# A nanobody against a DUF4156 protein

The target is a DUF4156 domain-containing protein from a Burkholderiaceae bacterium. Its binding site combines short strands with neighboring loops and helices.

Target sequence: MKKPTKLLLGLMCATPLVASAVTHYTVAHTRIHGQDVIIFPVSGKMKAVPSSDKEALVRGLTRCANSAGLSGRAVIAWPNHNGTVGAYGPKKVIPHFETINMNWVTQRVNKKLACD

Starting nanobody sequence: QVQLQESGGGLVQAGESLRLSCAASGGIFIISVMGWFRQAPGKEREFVASINLDNGNTYAMDFVKGRFTISRDNSKNTLYLQMNSLKPEDTAVYYCAASNLYDLKRNAEWVAYWGQGTQVTVSS

Modelled complex:
């Protein structure tokens, strides 16, 4: 039986940790071409994900970041096999990602987020 | 949700080997690097080795190079640390770590996920 430290049995058993499917990210909150962005490094497997699913993810990540007080819009970024960077997010900032490698992003990580 | 579970720790004699395992669940589109840290009594947690999950490249610190080998089973999403020629100074709690980044060495404070740790004790 799961008991809370504070002795309310029903509360401890009724708190479904599994229902809070939280994903933790280390992100770079920065500015590109005058626009605040939250860059979410993700697996290279993201490349094969349909654009509609990437868009839904980026919208959710933007809401998550903004709720945590980070201004701007989310960009997901992943390494391509040839060392270039794939990215999905606001059109204005995407050309920047064509000029960098993932080390550029890693060097700018500065926040942790928990998103559902 | 990403969960990390270590196993394989124990008590061994100097010169012997152990193999640590870390079972990872979830996060296949998010987690890009996994690795091992260790923490000896009274010391800060220190990076040991990592593997980039996208390209398979590995990195290990000089103090374990040639003795420890990091690897993984792609089909099982399981990380291994083969520890050979163990010394008393390798005694520590070993932690599996994962991140959406690809480098754990310089960004220990930015590790996104930690396991609970497994004790390795090497007696002289």
């Amino acid at each position: 039986m799961k008991k809370p430290t504070k002795l309310l049995l029903g509360l401890m058993c009724a708190t479904p940790l599994v229902a809070s499917a939280v994903t933790h990210y280390t992100v770079a909150h920065t500015r590109i071409h005058g626009q605040d962005v939250i860059i979410f490094p993700v697996s290279g497997k993201m490349k094969a994900v349909p654009s509609s699913d990437k868009e839904a993810l980026v919208r959710g990540l933007t809401r998550c970041a903004n709720s945590a007080g980070l201004s701007g819009r989310a960009v997901i970024a992943w390494p391509n096999h040839n060392g270039t960077v794939g990215a999905y997010g606001p059109k204005k900032v995407i050309p920047h990602f064509e000029t960098i490698n993932m080390n550029w992003v890693t060097q700018r990580v500065n926040k942790k987020l928990a998103c559902d | 949700q990403v969960q990390l579970q270590e196993s394989g720790g124990g008590l061994v004699q100097a010169g012997e080997s152990l193999r640590l395992s870390c079972a990872a669940s979830g996060g296949i589109f998010i987690i890009s690097v996994m690795g091992w840290f260790r923490q000896a009594p009274g010391k800060e947690r220190e990076f040991v080795a990592s593997i980039n999950l996208d390209n398979g490249n590995t990195y290990a610190m000089d103090f374990v190079k040639g003795r420890f080998t990091i690897s993984r089973d792609n089909s099982k999403n399981t990380l291994y640390l083969q520890m050979n020629s163990l010394k008393p100074e390798d005694t520590a709690v070993y932690y599996c770590a994962a991140s959406n980044l690809y480098d754990l060495k310089r960004n220990a404070e930015w590790v996104a996920y930690w396991g609970q740790g497994t004790q390795v004790t090497v007696s002289s």

All structures here, and every gain or loss in binding, come from computation and have not been checked by experiment. Numbering runs sequentially along each chain, without an antibody scheme, and all mutations are in the binder.

At the start, F29 of the binder's CDR1 loop rests against target K45, M46 and V49, while D54 of CDR2 hydrogen-bonds to target S43 and G44. In CDR3, N100 bridges the backbones of target T26 and P41, W110 lies against target T26 and V109 through K112, and Y113 meets target H24. Each variant is built from and compared with the working design, the best one so far.

## CDR3 near target V109

The first variant changes L to N at position 101 and Y to P at position 102, and predicted binding is improved. Previously, L101 touched target T26, P41 and V109, and Y102 touched target P79 and M102. Now N101 stays against target V109, and binder residues 101 to 103 all meet target T106. Backbone hydrogen bonds from binder W110 and V111 are lost, so the loop appears to settle differently. Neither mutation can be credited alone, and both enter the working design.

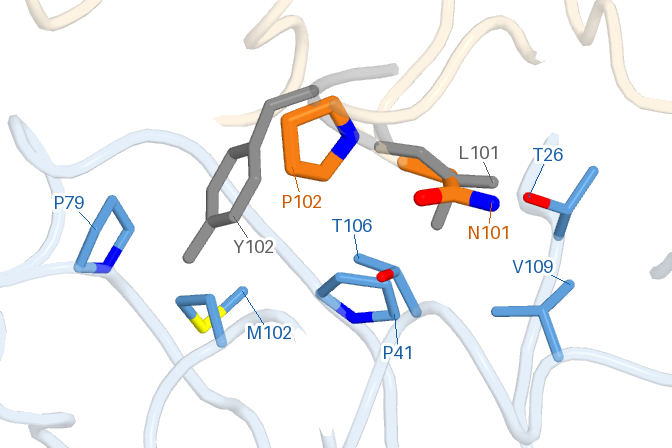
L to N at position 101 and Y to P at position 102, with old side chains gray, new ones orange, and target residues including P79, T106 and V109 blue. Only one of the repeated predictions is pictured each time, with dashes for its possible hydrogen bonds; a bond that most other predictions lack is treated as absent in the text.

## CDR1 near target K45

Changing I to L at position 28 leaves predicted binding essentially unchanged. The isoleucine only grazes target S43 and K45, whereas leucine rests against that lysine. The closer contact brings no evident benefit, and I28 stays.

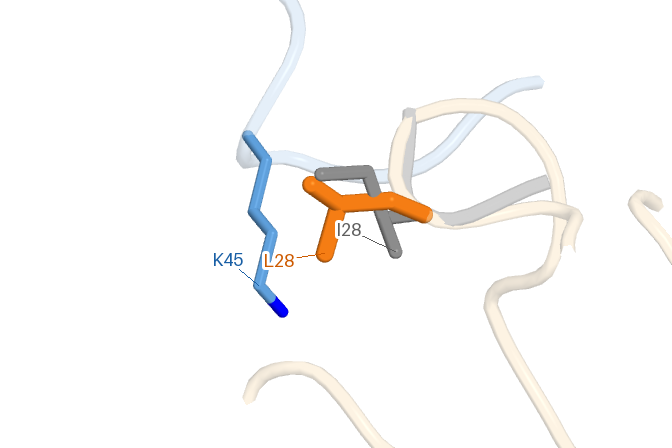
I to L at position 28, beside target K45.

## The target's H24 strand and S43 loop

The mutation A to L at position 112 is predicted to strengthen binding. Alanine reaches only target H24, but leucine extends along H24, Y25 and T26, probably burying more of the strand. Binder N100 also gains a hydrogen bond to target T26, and the binder's I28 backbone gains one to target S43. L112 is carried forward.

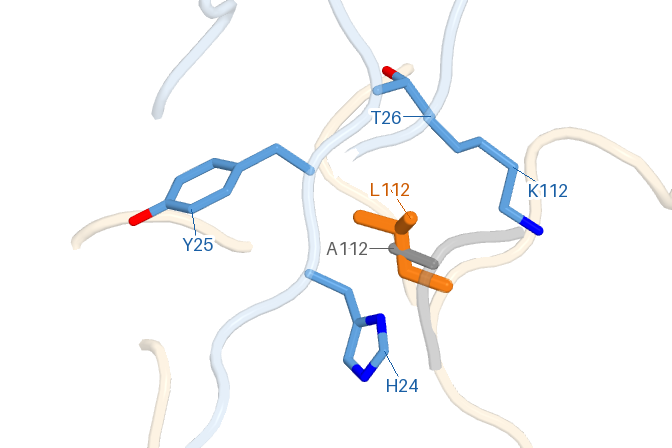
A to L at position 112, with target H24, Y25, T26 and K112.

A variant combining F to M at position 29, L to H at position 112 and Y to Q at position 113 is far inferior by the score. M29 loses the backbone hydrogen bond to target S43 and the contact with target M46. H112 no longer reaches target T26, and Q113 gives up the tyrosine's hold on target H24. Any of these losses could contribute, and the variant is set aside.

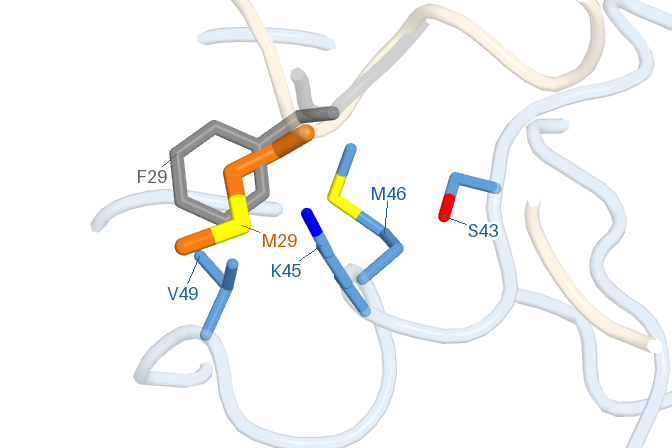
F to M at position 29, with target S43, K45, M46 and V49.

Together, F to Y at position 29, S to H at position 32 and L to Y at position 112 are computed to be strongly unfavorable. The binder cannot be placed reliably, so its new contacts are unknown. Every replacement is larger than the original, which makes crowding a possible cause.

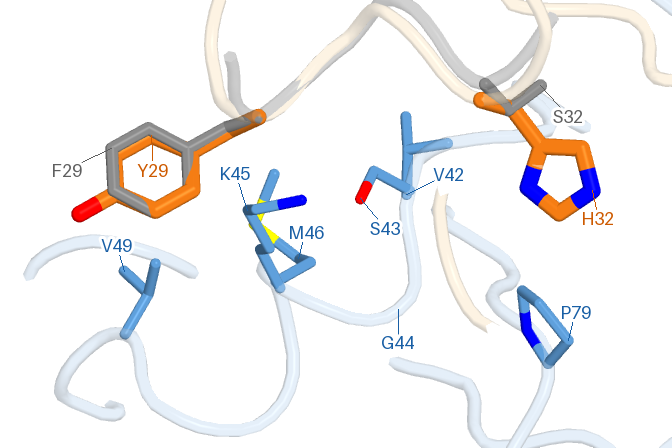
F to Y at position 29 and S to H at position 32, with target V42 through M46 and V49.

With I to L at position 31, N to L at position 100 and W to H at position 110, predicted binding is greatly reduced. No dependable complex emerges. A leucine side chain cannot reproduce the hydrogen bonds from N100 to target T26 and P41, and histidine offers less surface than W110. These losses plausibly matter more than the change to I31, which only brushes target S43.

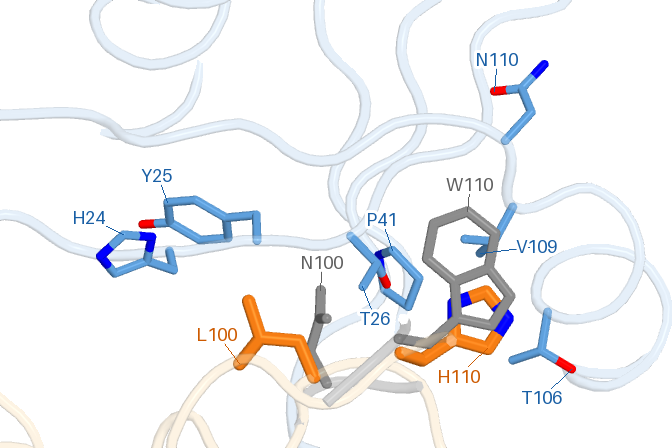
N to L at position 100 and W to H at position 110, overlaid on the earlier design's pose near target T26, P41 and V109.

The combination of D to E at position 54, N to Y at position 101 and Y to N at position 113 is predicted to weaken binding sharply. E54 preserves the aspartate's contacts, and Y101 remains against target V109 while exchanging target T26 for T106. N113, however, loses both the packing and the hydrogen bond at target H24. That is a likely cost, although it is not isolated here.

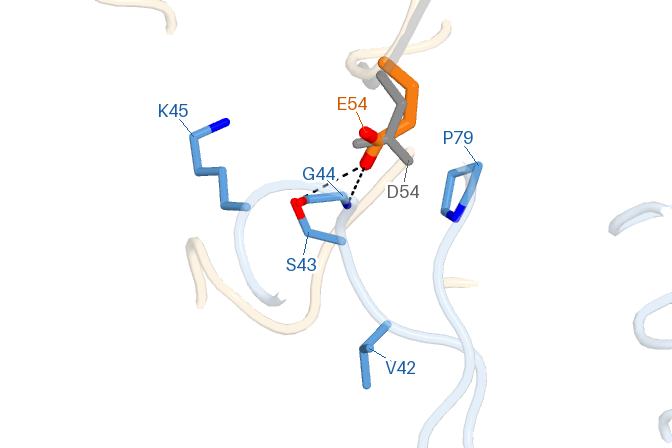
D to E at position 54, near target S43, G44 and P79.

Changing I to L at position 31, N to G at position 100 and L to I at position 112 gives a markedly inferior variant by the score. L31 and I112 touch the same residues as their predecessors. Glycine, having no side chain, loses the hydrogen bonds to target T26 and P41, which points to position 100 as the probable cause. The working design stands.

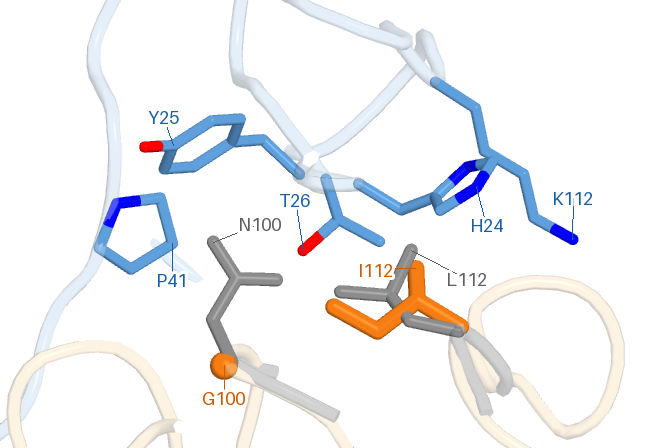
L to I at position 112 and N to G at position 100, with target H24 through T26 and P41.

## The middle of CDR3

Mutating A to P at position 108 is computed to be about neutral. Neither residue makes lasting contact with the target. A backbone hydrogen bond appears between binder V111 and target K112 without evident benefit, and alanine is retained.

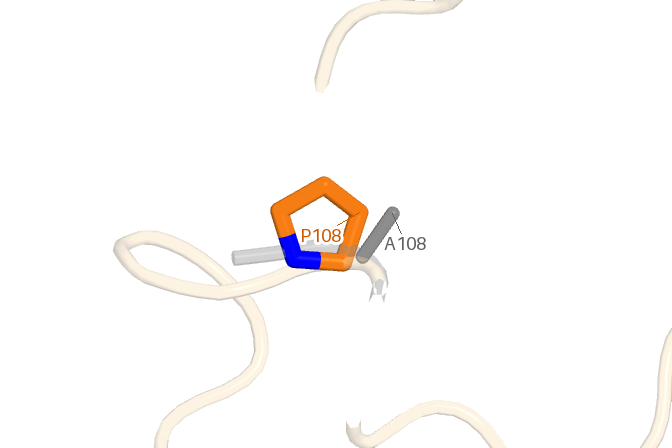
A to P at position 108, with no target residue near enough to draw.

The variant with L to R at position 104, K to I at position 105 and N to F at position 107 is superior by the score. None of the old residues engaged the target steadily, and neither do I105 and F107. R104, in contrast, hydrogen-bonds to the backbones of target Q107 and V109 and lies against that valine. Arginine's long reach and hydrogen-bond donors suit exposed carbonyls. Binder N101 and D103 also gain hydrogen bonds to target T106, while binder P102 leaves it. R104 seems the main contributor, but all three mutations are tested and adopted together.

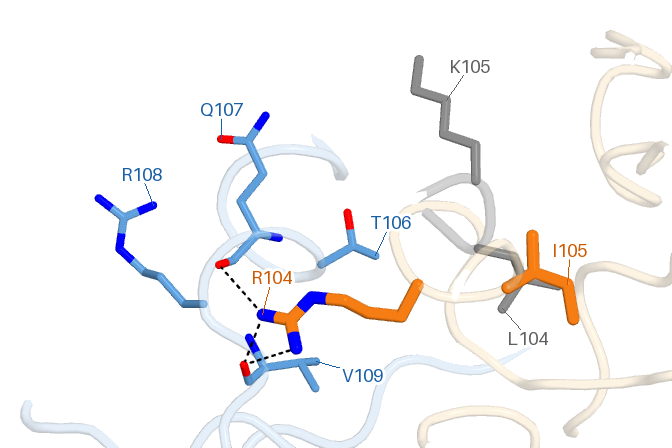
L to R at position 104 and K to I at position 105, with target T106 through V109.

## CDR1 and position 113 around target H24 and Y25

Predicted binding is reduced by F to H at position 29, I to V at position 30 and Y to H at position 113. H29 keeps the phenylalanine's contacts, though with a more polar ring, and V30 touches target T23 as well as Y25. H113 still leans on target H24 but lacks the hydrogen bond to its backbone, which may explain part of the decline.

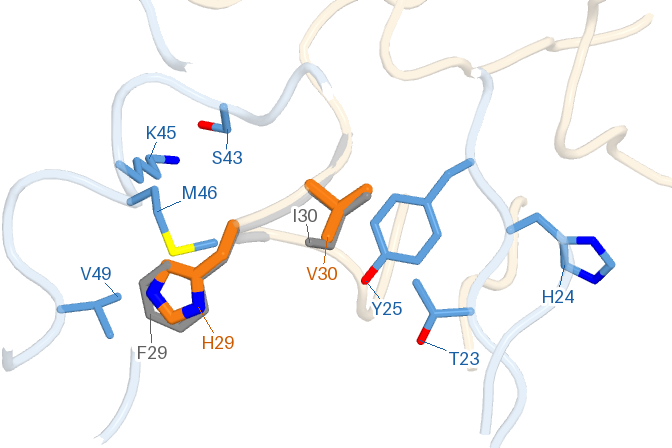
F to H at position 29 and I to V at position 30, with target T23, Y25, K45, M46 and V49.

Pairing I to F at position 30 with Y to L at position 113 is computed to be highly unfavorable. F30 reaches beyond target Y25 to V42, M46 and L57, while L113 lets go of target H24. Either the added nonpolar contact fails to offset the missing tyrosine, or the larger ring itself strains the fit. Neither mutation is kept.

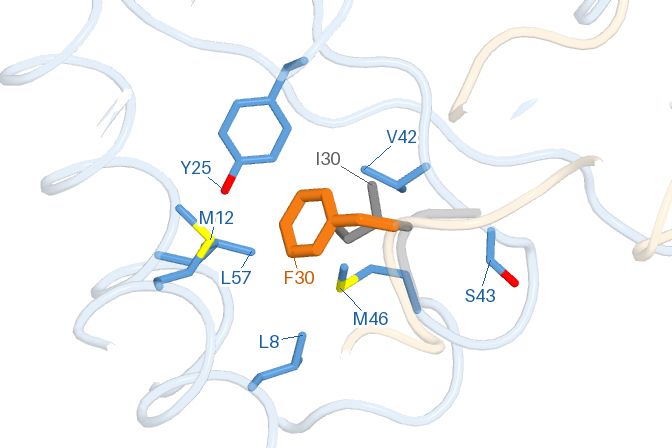
I to F at position 30, among target Y25, V42, M46 and L57.

## Between target T26, S43 and the T106 helix

A variant carrying I to T at position 28, N to D at position 101 and L to A at position 112 shows much reduced predicted binding. T28 remains peripheral. D101 hydrogen-bonds to target T26 but abandons target T106 and V109, and A112 reaches only target H24. CDR3 thus loses contact with both the helix and the strand, a plausible source of the penalty.

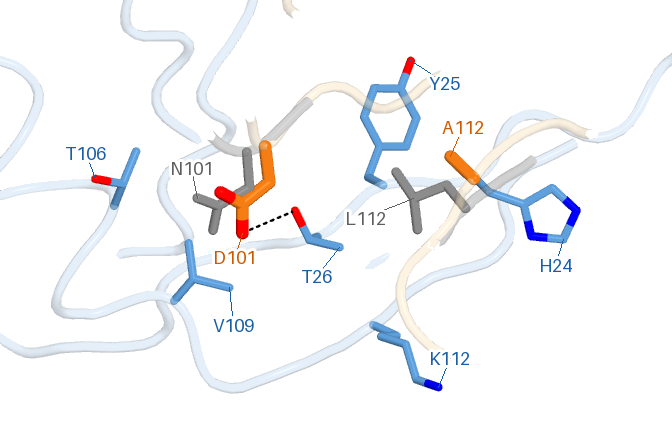
N to D at position 101 and L to A at position 112, with target H24 through T26, T106 and V109.

Introducing S to T at position 32, N to Q at position 101 and R to Q at position 104 is predicted to weaken binding substantially. T32 adds contact with target V42 and S43, and Q101 keeps the hydrogen bond to target T106 while leaving target T26. Q104 merely skims target T106, so the loss of arginine's bonds to the target backbone is the likeliest explanation.

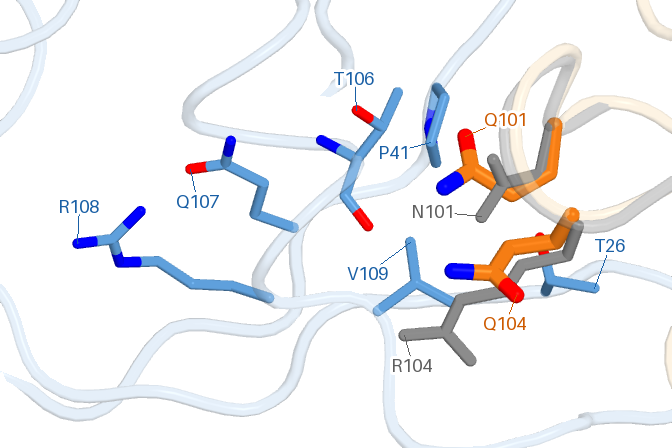
N to Q at position 101 and R to Q at position 104, with target T26 and T106 through V109.

The pair N to F at position 100 and R to T at position 104 is far inferior by the score. The model yields no trustworthy arrangement of the complex. Both original side chains bond to target backbone, something phenylalanine's ring cannot replicate and threonine is probably too short to do.

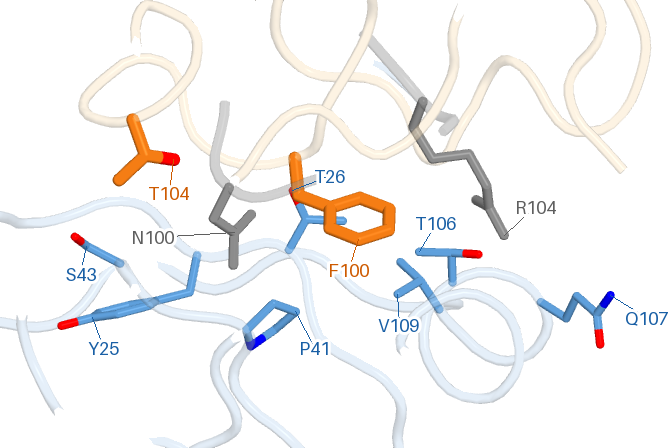
N to F at position 100 and R to T at position 104, with target T26, P41, Q107 and V109.

Combining D to E at position 54, D to E at position 103 and W to I at position 110 is computed to be very unfavorable. E54 again preserves its contacts, and E103 keeps a bond to target T106 while adding target N103 and Q107 as partners. I110 retains only target T26, losing the stretch from V109 to K112. Removal of the broad indole ring probably dominates.

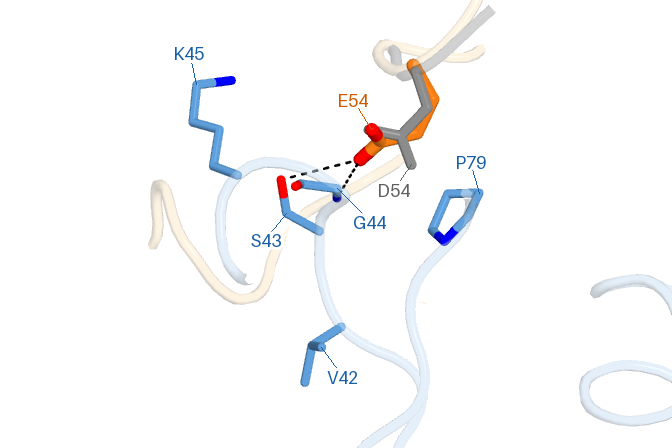
D to E at position 54, with target V42 through K45 and P79.

After D to N at position 103, I to L at position 105 and L to A at position 112, predicted binding is severely reduced. The new asparagine keeps its hold on target T106 and adds a bond to target N103, while L105 stays off the interface. A112 relinquishes target Y25 and T26, and binder N100 and N101 also lose packing against that threonine. The working design remains as it was.

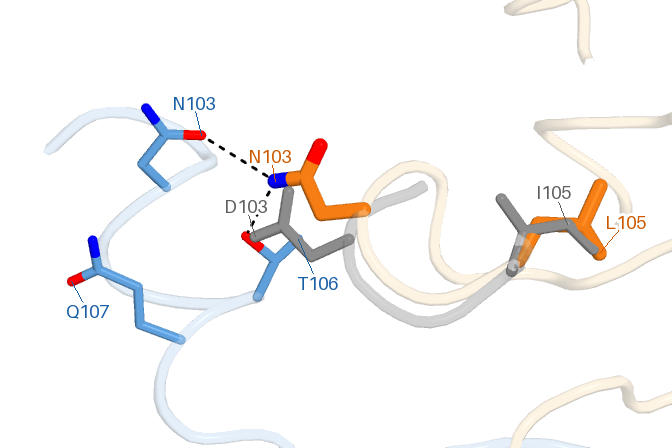
D to N at position 103 and I to L at position 105, with target N103, T106 and Q107.

## Around target Y25

On its own, L to N at position 112 is predicted to weaken binding. Asparagine, similar in size but polar, touches target H24 and Y25 and misses T26. Binder N100 and N101 again lose packing there, suggesting that leucine also helps to seat its neighbors. L112 stays.

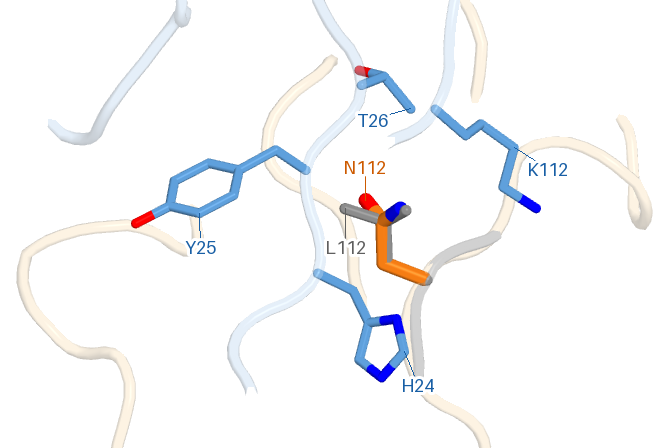
L to N at position 112, with target H24, Y25, T26 and K112.

A variant with F to P at position 29, I to V at position 30 and N to I at position 100 is greatly inferior by the score. Its binding geometry is too uncertain to read. Proline removes the aromatic ring and backbone NH of F29, and isoleucine lacks the amide of N100, so both CDR1 and CDR3 may lose their footing.

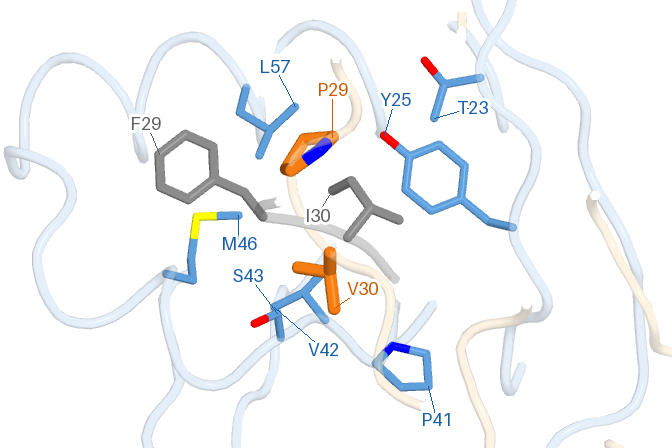
F to P at position 29 and I to V at position 30, overlaid on the earlier design's pose near target Y25, S43 and M46.

## The interface as a whole

The best design carries N101, P102, R104, I105, F107 and L112, all in CDR3. Its predicted binding is greatly improved over the start, and its interface is modelled with confidence.

Final sequence: QVQLQESGGGLVQAGESLRLSCAASGGIFIISVMGWFRQAPGKEREFVASINLDNGNTYAMDFVKGRFTISRDNSKNTLYLQMNSLKPEDTAVYYCAASNNPDRIRFAEWVLYWGQGTQVTVSS

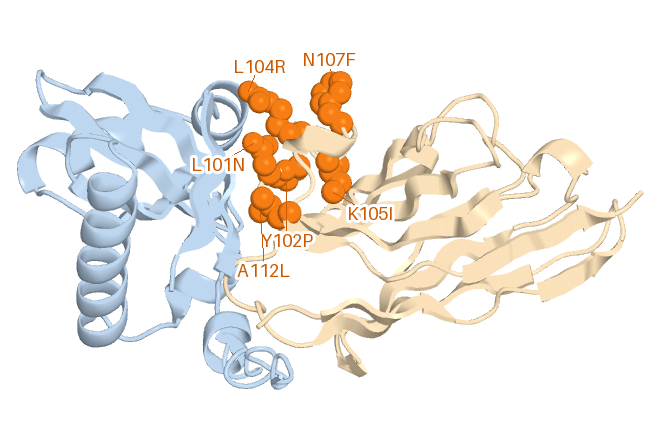
The final complex, with the target pale blue, the binder pale orange and side chains that differ from the start as orange spheres.

The predictions favor a binder that combines hydrogen bonds to the target's backbone with close nonpolar packing. The clearest preference, supported by single mutations, is at position 112, for a hydrophobic side chain such as leucine that spans target H24 to T26.

The other preferences are inferred from combined mutations. On the polar side, they are N100 bridging target T26 and P41, N101 and D103 engaging target T106, and a long donor, R104, reaching the backbones of target Q107 and V109. Aromatic residues complete the interface: F29 against target K45, M46 and V49, W110 across target V109 to K112, and Y113 both packing and bonding at target H24.

The predictions argue against removing the amide at position 100, shortening R104, replacing those aromatics, or putting a small or polar residue at position 112. Extra contacts elsewhere do not compensate for such changes in any variant tried.